# Reading a Nanobody Interface, One Substitution at a Time

The target is a chorismate pyruvate-lyase family protein from Bacteroidota; the sequence may be one domain of it. The binder is a nanobody of 119 residues, numbered straight along its chain rather than by an antibody scheme. The structures and the binding outcomes below are all computed; none has been measured.

Target sequence: MYKQNNEFTNVDYILYELMHTTKSTTKLMERIAKMTLNVDLIKQSQYTVNEKFFLKRQTLLFFSSVYQPIIYSESLINFCNISHDQQRLLSSGSLTIGRVFSNQEIDKKNITIETIQSKAVMGKLACKSQEIYCKEYEMFVDKINIGIIKEYFSKETIQRAIC

Starting binder sequence: QVQLQESGGGLVQAGGSLRLSCAASGSDFSKYILGWYRQAPGKLRELVAAILTDGRANYADSVKGRFTISRDNAKNTVYLQMNSLKAEDTAVYYCNAFLLGRSSVRNYWGQGTQVTVSS

Predicted starting complex, target first:
């Protein structure tokens, strides 16, 4: 039995792609896992700053079980820069950000990647790894800045996508 | 700090070949995942090829069979051999060096080199 495709599913390369991609995280992870990426809303809140309306979301992204999450995401979305229908879809908590904007051009700018230690994030990811990566970026949809996204993951949690 | 310098870009006829080089200074390059990216005017940056620390390579579908990435760790250099060039390969090509460290992630970009393929 040969496994030629396993060379392209190396977790280090997946981490490399995830950290460098300026395109949809949802589409990337679904291509790798060949499964639909699901979302669980942990918390969201709305607030106003300088007469602009924002949504803050905390979500878990997973394939099989919310108890084996792949990515924990925190987002701050400027509702003034997206349509009323998109505001409603994001607020429902039922769709990933990448799915809400799937028919539009997604770009990511000012990407930073850091290693952090956080027991709270380890708990959300249900992982034992203390090496948590945080990818932070400004998300653009059709060249309009819609907000700031933080994606938290580890080698352990990304490995879940290829098993 | 790693600093990256691309070279080898230029004007070439369709069907021709070109070899890009990216030299690094300031660190041991052998521990880095190395990559080539390109960006054409009005388009998003895209991955062309990446080479892992163990030498395995991955390529964009559009360049498979035509381009070859390689590394020479002794010279701290990554190469992109580009054969059977097409007009669609016209872009600025960027070198990338990436390291997942225990305490920090290190991610460096070159300034880019122009490749222009004329028909």
């Amino acid at each position: 039995m040969y496994k030629q495709n396993n060379e392209f599913t190396n977790v280090d390369y997946i981490l490399y792609e995830l950290m460098h991609t300026t395109k949809s995280t949802t589409k990337l992870m679904e291509r790798i896992a060949k499964m639909t990426l699901n979302v669980d809303l942990i918390k969201q809140s709305q607030y106003t700053v300088n007469e602009k309306f924002f949504l803050k979301r905390q979500t878990l992204l997973f394939f099989s079980s919310v108890y084996q999450p792949i990515i924990y995401s925190e987002s701050l979305i400027n509702f003034c820069n997206i349509s009323h229908d998109q505001q409603r879809l994001l607020s429902s908590g039922s769709l990933t950000i990448g799915r809400v904007f799937s028919n539009q051009e997604i770009d990511k700018k000012n990407i930073t990647i850091e290693t952090i230690q956080s027991k709270a994030v380890m708990g959300k990811l249900a992982c034992k790894s203390q090496e948590i990566y945080c990818k932070e970026y400004e998300m653009f949809v059709d060249k309009i800045n819609i907000g700031i996204i933080k994606e938290y993951f580890s080698k352990e949690t990304i490995q879940r996508a290829i098993c | 700090q790693v600093q990256l310098q691309e070279s080898g870009g230029g004007l070439v006829q369709a069907g021709g070949s070109l070899r890009l080089s990216c030299a690094a200074s300031g660190s041991d390059f052998s521990k880095y995942i190395l990559g080539w990216y390109r960006q054409a005017p009005g388009k998003l940056r895209e991955l062309v090829a990446a080479i892992l620390t163990d030498g395995r390579a991955n390529y964009a579908d559009s360049v498979k069979g035509r381009f070859t990435i390689s590394r020479d760790n002794a010279k701290n250099t990554v190469y992109l051999q580009m054969n059977s060039l097409k007009a669609e390969d016209t872009a600025v090509y960027y070198c990338n060096a990436f390291l997942l460290g225990r305490s920090s992630v290190r991610n460096y970009w070159g300034q880019g080199t122009q490749v222009t393929v004329s028909s």

## How the starting design sits

The modelled binder lies against a target helix that presents Tyr13, Leu15, Tyr16, Met19 and His20. In the binder's CDR3, Phe98 packs on Tyr16, Met19 and His20, while Leu100 reaches Leu15, Met19 and Tyr133. Val105 packs on Ile113 and Tyr133, Arg102 forms a salt bridge with Glu131, and Asn96 hydrogen-bonds to Tyr16 and His20.

From CDR1, Ile33 packs on Tyr16. In CDR2, Ala50 meets Tyr16, while Leu52 and Asn58 meet Tyr13. The framework helps too: Tyr37 and Trp109 sit against His20, and Leu44 lies by Glu105 and Asp107.

Each mutant below is compared with the running best, which at first is this design. Try to answer each question before reading on.

## F98L with S104K

Binder Phe98 packs on target Tyr16, Met19 and His20; Ser104 only grazes Thr115. Is the F98L, S104K version a better binder than the running best?

Prediction: No, it's a far poorer binder, and the starting design stays. The model settles on no reliable placement, so there are no new contacts to read. Leucine lacks phenylalanine's aromatic ring, which may matter here, but two substitutions came together.

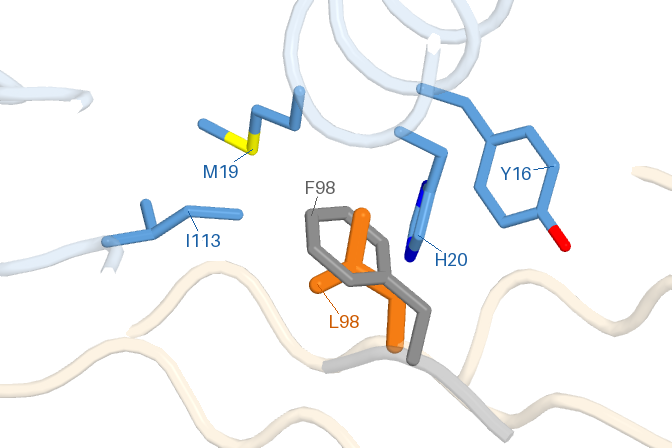
Close-up of F98L, with the old side chain in gray, the new one in orange, and target residues Tyr16, Met19, His20 and Ile113 in blue. Only one of the repeated predictions is pictured each time, with dashes for its possible hydrogen bonds; the text goes by what most predictions agree on, which may be fewer bonds.

## F98L

Now the leucine goes in alone, replacing the same Phe98 beside Tyr16, Met19 and His20. Is predicted binding lower or higher after F98L?

Prediction: Much lower; the running best is unchanged. Again no dependable pose emerges. With Ser104 left in place, the loss belongs to F98L itself, and the likely reason is the missing aromatic ring.

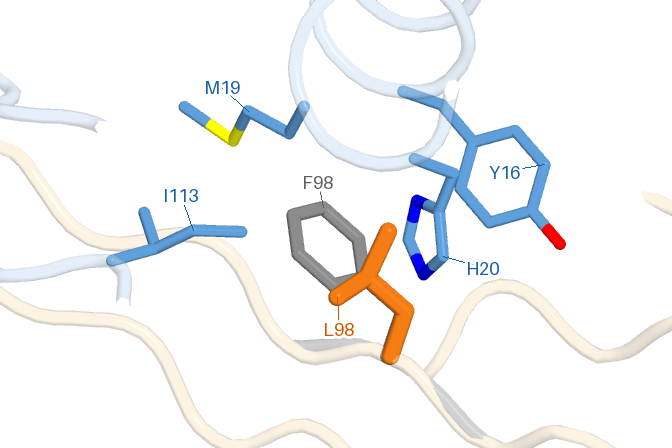
Close-up of F98L laid onto the earlier design's pose, with target residues Tyr16, Met19, His20 and Ile113.

## N58H with S104K

Binder Asn58, in CDR2, packs on target Tyr13, and Ser104 makes its slight contact with Thr115. Following N58H and S104K, how does the binder compare with the running best?

Prediction: It binds better, and both substitutions are carried forward. His58 still packs on Tyr13, and Lys104 still only brushes Thr115. An aromatic histidine may suit Tyr13 better than asparagine does, but the pair is not separated, so neither earns the credit alone.

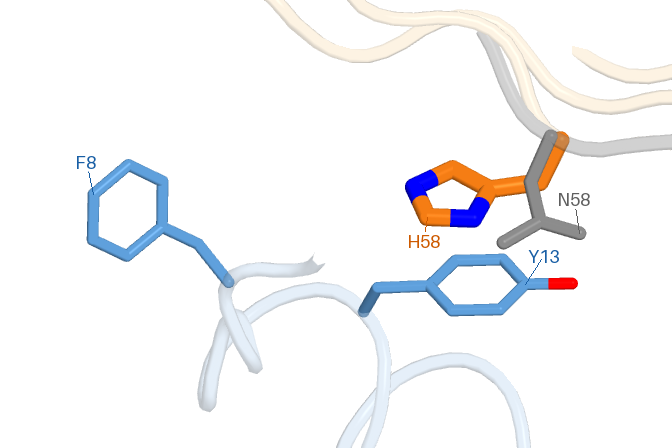
Close-up of N58H, with target residues Phe8 and Tyr13.

## F98L with L100M

Two CDR3 neighbors change: Phe98, on Tyr16, Met19 and His20, and Leu100, on Leu15, Met19 and Tyr133. Is this mutant a better binder than the running best?

Prediction: No, it's a poorer one, and it is set aside. Leu98 keeps all three of phenylalanine's partners, while Met100 keeps Leu15 and Met19 but loses Tyr133. Leu47, His58 and Asn96 gain contacts with Tyr13, Glu7 and His20 respectively. Losing the aromatic ring at 98 remains a plausible cause, though the contacts alone do not settle it.

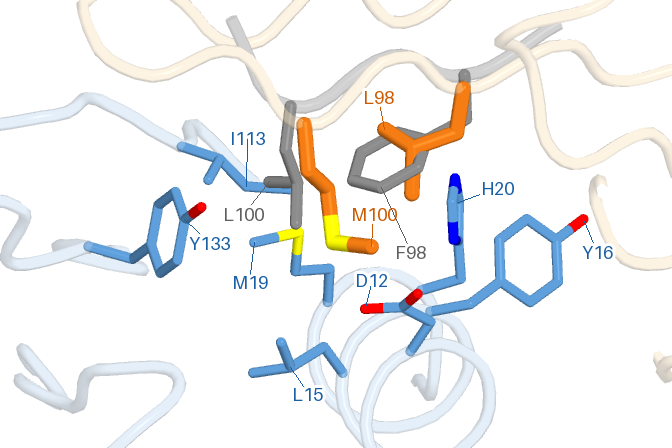
Close-up of L100M and F98L, with target residues Asp12, Leu15, Tyr16, Met19, His20, Ile113 and Tyr133.

## S103G

Binder Ser103 sits in CDR3 and lightly touches target Thr115. Is predicted binding lower or higher after S103G?

Prediction: Neither; it is essentially the same, and Ser103 stays. Gly103 makes a backbone hydrogen bond to Thr115. Elsewhere Ile33 gains Asp12, but Ala50 loses Tyr16. These gains and losses may roughly cancel.

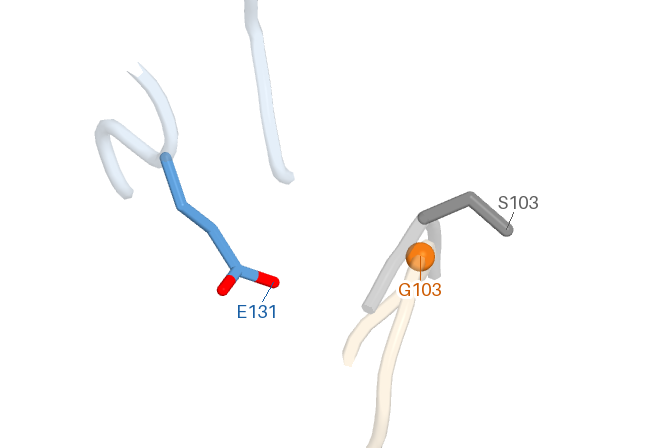
Close-up of S103G, with target residue Glu131.

## R56V

Arg56, in the binder's CDR2, packs on target Asn10. Following R56V, how does the binder compare with the running best?

Prediction: It binds comparably, so the running best keeps Arg56. Val56 has no steady contact with the target. The arginine's contact with Asn10 therefore seems to contribute little.

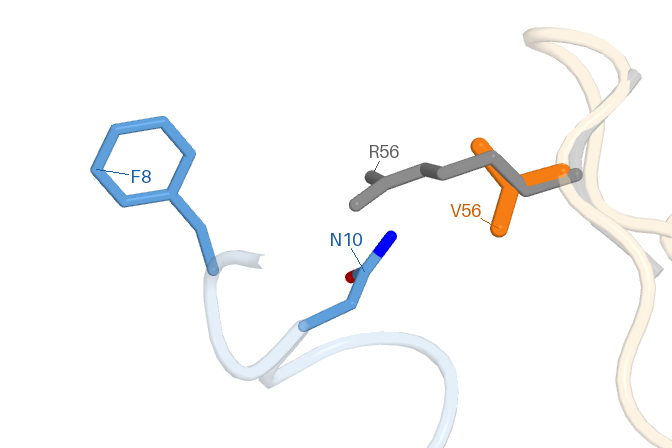
Close-up of R56V, with target residues Phe8 and Asn10.

## R102S

In the running best, binder Arg102 merely skims Thr115 and Glu131; the starting design's salt bridge is no longer present. Does R102S make a better binder?

Prediction: No, they're on par, and Arg102 is retained. Ser102 makes the same light contacts. Removing the positive charge costs little here, perhaps because that charge was not firmly paired with Glu131.

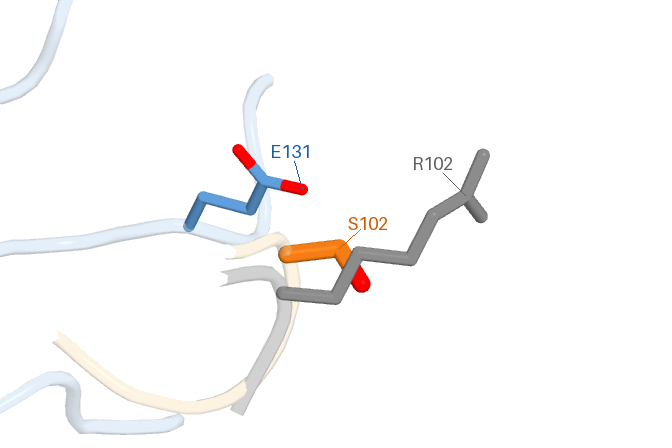
Close-up of R102S, with target residue Glu131.

## R102T with S103G

Arg102 lightly touches Thr115 and Glu131, and its neighbor Ser103 lightly touches Thr115. With both replaced, is predicted binding lower or higher?

Prediction: Essentially the same, so neither substitution is kept. Thr102 brushes only Glu131, while Gly103 brushes both Thr115 and Glu131. One set of weak contacts replaces another, which may be why little changes.

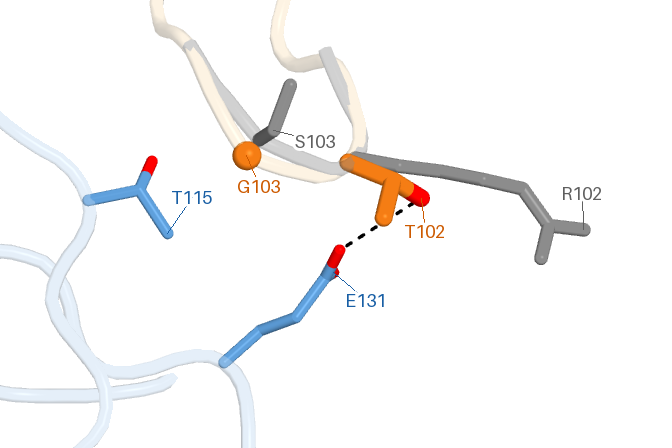
Close-up of R102T and S103G, with target residues Thr115 and Glu131.

## R56Y

Position 56 returns, with Arg56 still packed on target Asn10. Following R56Y, how does the binder compare with the running best?

Prediction: It binds worse, and Arg56 stays. Tyr56 makes only passing contact with Gln4 and Asn10. Meanwhile Leu47 and Ala50 gain packing on Tyr13, and His58 gains a hydrogen bond to it. Those gains would suggest improvement, so the contacts do not explain this result.

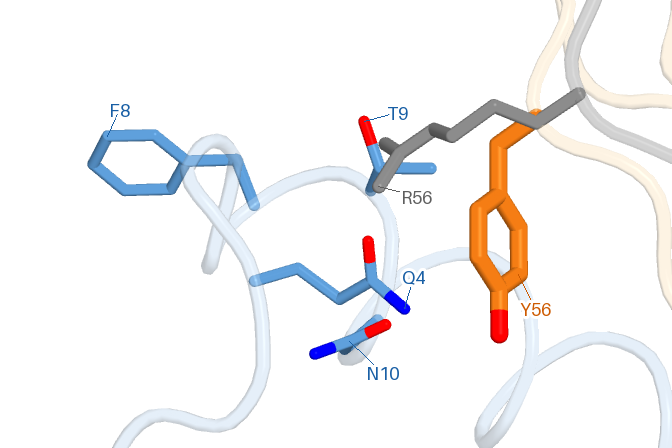
Close-up of R56Y, with target residues Gln4, Phe8, Thr9 and Asn10.

## L52F

Binder Leu52, in CDR2, packs on target Asn10 and Tyr13. Is the L52F mutant a better binder than the running best?

Prediction: No, it's far poorer, and Leu52 remains. The model finds no trustworthy arrangement for this mutant. Phenylalanine is also hydrophobic, so its greater bulk is the likelier problem.

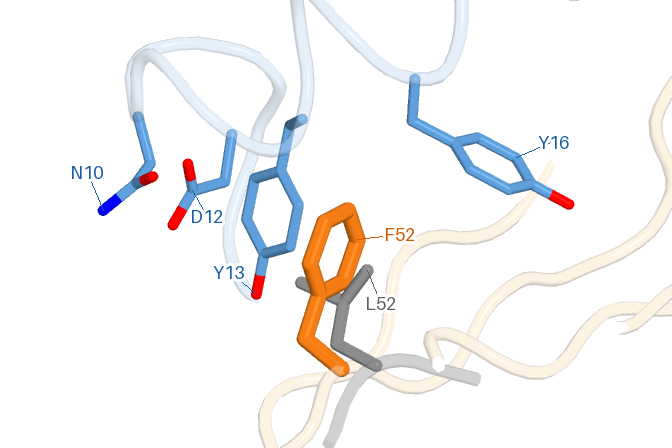
Close-up of L52F, with target residues Asn10, Asp12, Tyr13 and Tyr16.

## R56V with L100M

Arg56 packs on target Asn10; Leu100 packs on Leu15, Met19 and Tyr133. With both replaced, is predicted binding lower or higher?

Prediction: Higher, and Val56 and Met100 join the running best. Val56 has no steady contact, while Met100 keeps all of leucine's partners and adds Asp12. Leu47 and Ala50 now pack on Tyr13, and Asn96 on Tyr16, though Tyr37 loses its packing on His20. Since R56V alone changed little, methionine's longer side chain is a reasonable explanation, but a joint effect is possible.

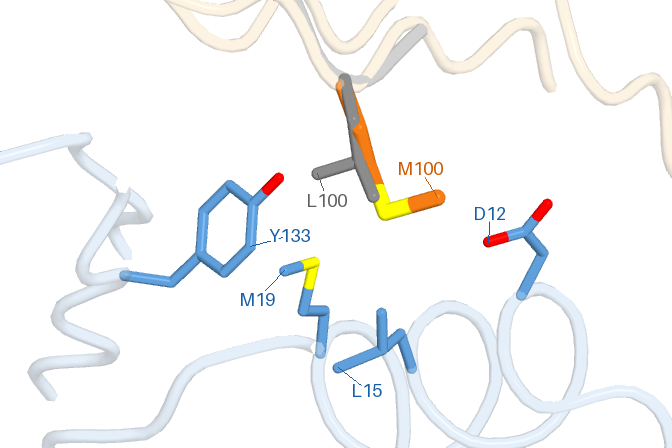
Close-up of L100M, with target residues Asp12, Leu15, Met19 and Tyr133.

## F98Y with K104P

Phe98 still packs on target Tyr16, Met19 and His20, and Lys104 grazes Thr115. Following F98Y and K104P, how does the binder compare with the running best?

Prediction: It binds far worse, and both original residues stay. No pose is reliable enough to interpret. Tyrosine keeps the ring but adds a polar hydroxyl, while proline removes lysine's charge and stiffens the loop; either could contribute.

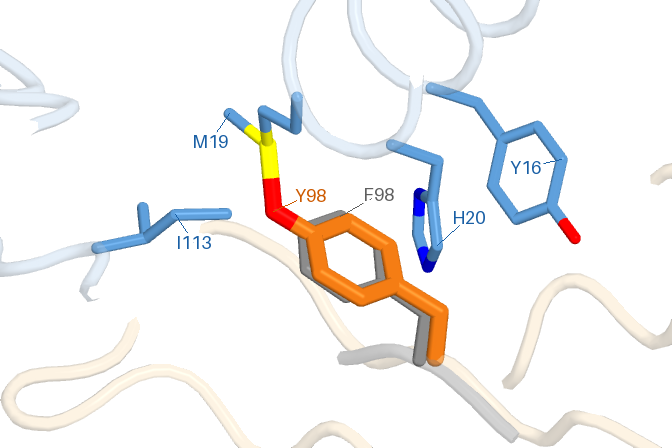
Close-up of F98Y, with target residues Tyr16, Met19, His20 and Ile113.

## N96D with F98S

Binder Asn96 hydrogen-bonds to and packs on target Tyr16, close to Phe98 with its Tyr16, Met19 and His20 contacts. Is the N96D, F98S mutant a better binder than the running best?

Prediction: No, it's far poorer, and the running best stands. The predicted complex is too uncertain to show replacement contacts. Serine gives up a large hydrophobic ring and aspartate brings a negative charge, but their effects cannot be divided.

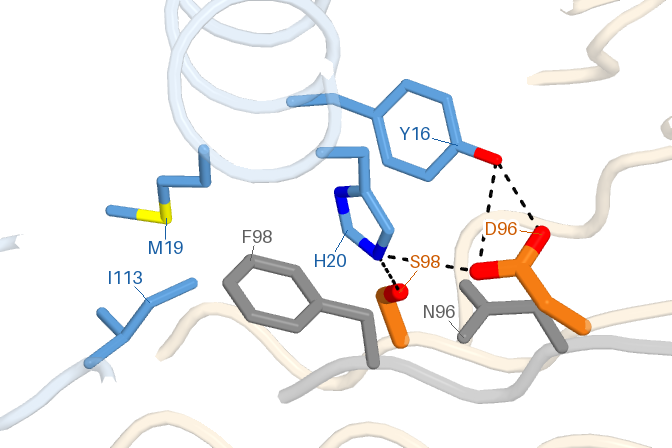
Close-up of F98S and N96D, with target residues Tyr16, Met19, His20 and Ile113.

## S103G alongside Met100

The glycine substitution returns, now with Val56 and Met100 in the binder. Ser103 again only touches target Thr115 lightly. Is predicted binding lower or higher after S103G?

Prediction: Higher, and Gly103 is carried forward. Its backbone hydrogen-bonds to both Thr115 and Glu131, and Arg102's backbone also bonds to Glu131. Tyr37 regains His20, and Leu44 packs on Glu105. Glycine's lack of a side chain may let the loop settle closer; the earlier neutral result suggests that the benefit depends on the surrounding residues.

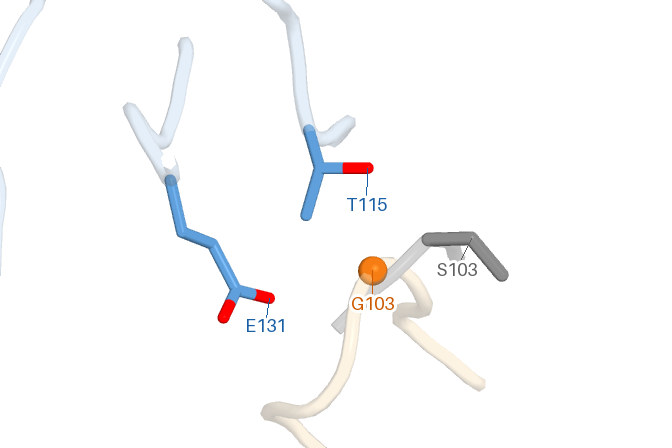
Close-up of S103G, with target residues Thr115 and Glu131.

## V56T with M100L

Val56 has no steady target contact, whereas Met100 packs on Asp12, Leu15, Met19 and Tyr133. Following V56T and M100L, how does the binder compare with the running best?

Prediction: It binds far worse, so Val56 and Met100 stay. Thr56 also lacks steady contact. Leu100 keeps Leu15, Met19 and Tyr133 but loses Asp12, and the backbone bonds from Arg102 to Glu131 and from Gly103 to Thr115 disappear. Leucine's shorter reach may contribute, but the two substitutions are not separated.

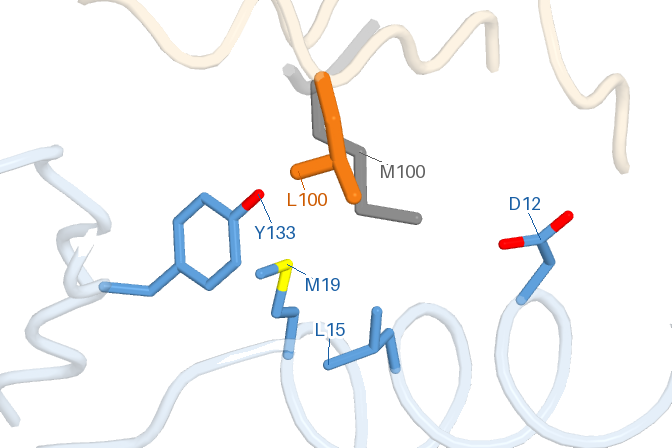
Close-up of M100L, with target residues Asp12, Leu15, Met19 and Tyr133.

## I33T with G101A

Binder Ile33, in CDR1, packs on target Tyr16; Gly101, in CDR3, lightly touches Glu131 and Tyr133. Does I33T with G101A make a better binder?

Prediction: No, a far poorer one, and both positions stay as they were. The model offers no firm placement. Threonine is more polar than isoleucine and alanine is bulkier than glycine, so either change could hurt.

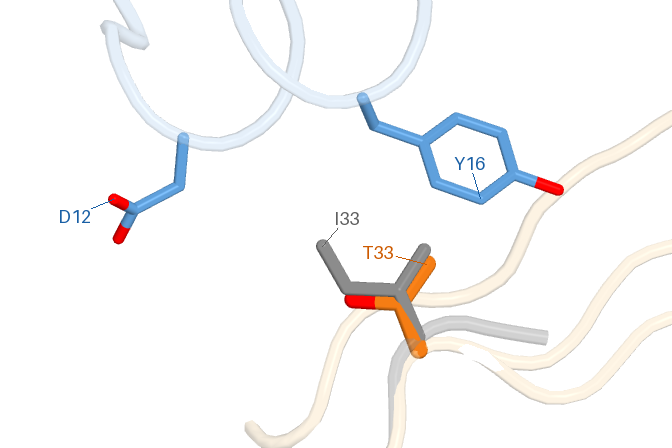
Close-up of I33T, with target residues Asp12 and Tyr16.

## A50S with F98Y

Binder Ala50 packs on target Tyr13 and Tyr16, and Phe98 on Tyr16, Met19 and His20. With both replaced, is predicted binding lower or higher?

Prediction: Much lower, and the running best is kept. The mutant's placement is unresolved. Both substitutions add a hydroxyl where the binder makes nonpolar contacts, a plausible shared fault, but their separate costs are unknown.

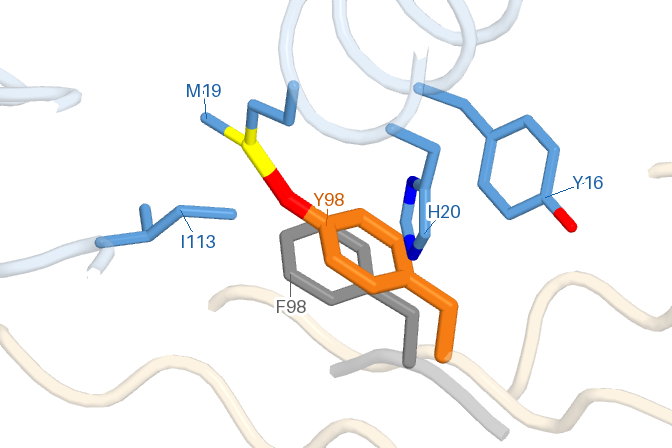
Close-up of F98Y, with target residues Tyr16, Met19, His20 and Ile113.

## The overall best

The overall best is the design with R56V, N58H, L100M, S103G and S104K. It is predicted to bind far better than the starting design, and its modelled interface is confident.

Final binder sequence: QVQLQESGGGLVQAGGSLRLSCAASGSDFSKYILGWYRQAPGKLRELVAAILTDGVAHYADSVKGRFTISRDNAKNTVYLQMNSLKAEDTAVYYCNAFLMGRGKVRNYWGQGTQVTVSS

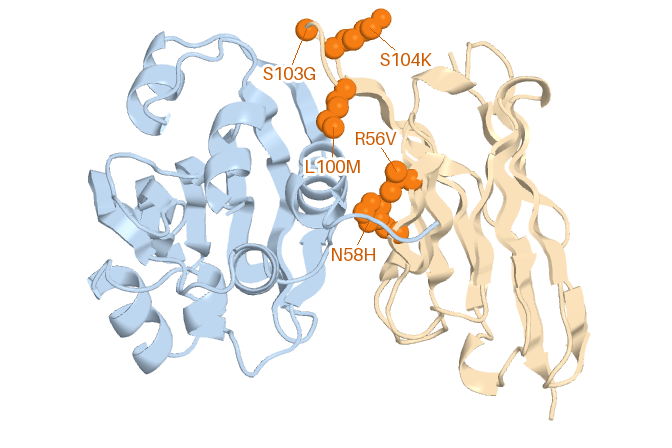
The whole final complex, with the target in pale blue, the binder in pale orange, and side chains that differ from the start as orange spheres.

## What this target wants from a binder

The predictions favor a hydrophobic core against the target's Tyr13 to His20 helix. Position 98 is the clearest case: keep phenylalanine. Leucine alone is predicted to be much worse, and every mutant carrying leucine, tyrosine or serine there loses ground. At position 100, methionine looks preferable to leucine once Phe98 is in place, although no trial isolates it.

Around Tyr13 and Tyr16, the predictions favor Leu52 over bulkier phenylalanine. They also favor keeping Ile33 and Ala50, with less certainty because their replacements were tested in pairs. His58 suits Tyr13, but its benefit is not separated from that of Lys104. Asn96 bonds to Tyr16 and is worth keeping, though its own contribution is likewise unproven.

Near Thr115 and Glu131, backbone contacts matter in the final model. Gly103 helps beside Val56 and Met100 but not in the earlier background. The charge of Arg102 seemed dispensable when tested, so a salt bridge to Glu131 is not a safe foundation. At position 56, arginine and valine are about equal, while tyrosine is best avoided.

Tyr37, Leu44, Arg45, Leu47, Val105, Asn107 and Trp109 complete the final interface. None was varied, so keeping them is the cautious choice. Above all, the predictions advise against adding polarity or bulk to the hydrophobic core without strong reason.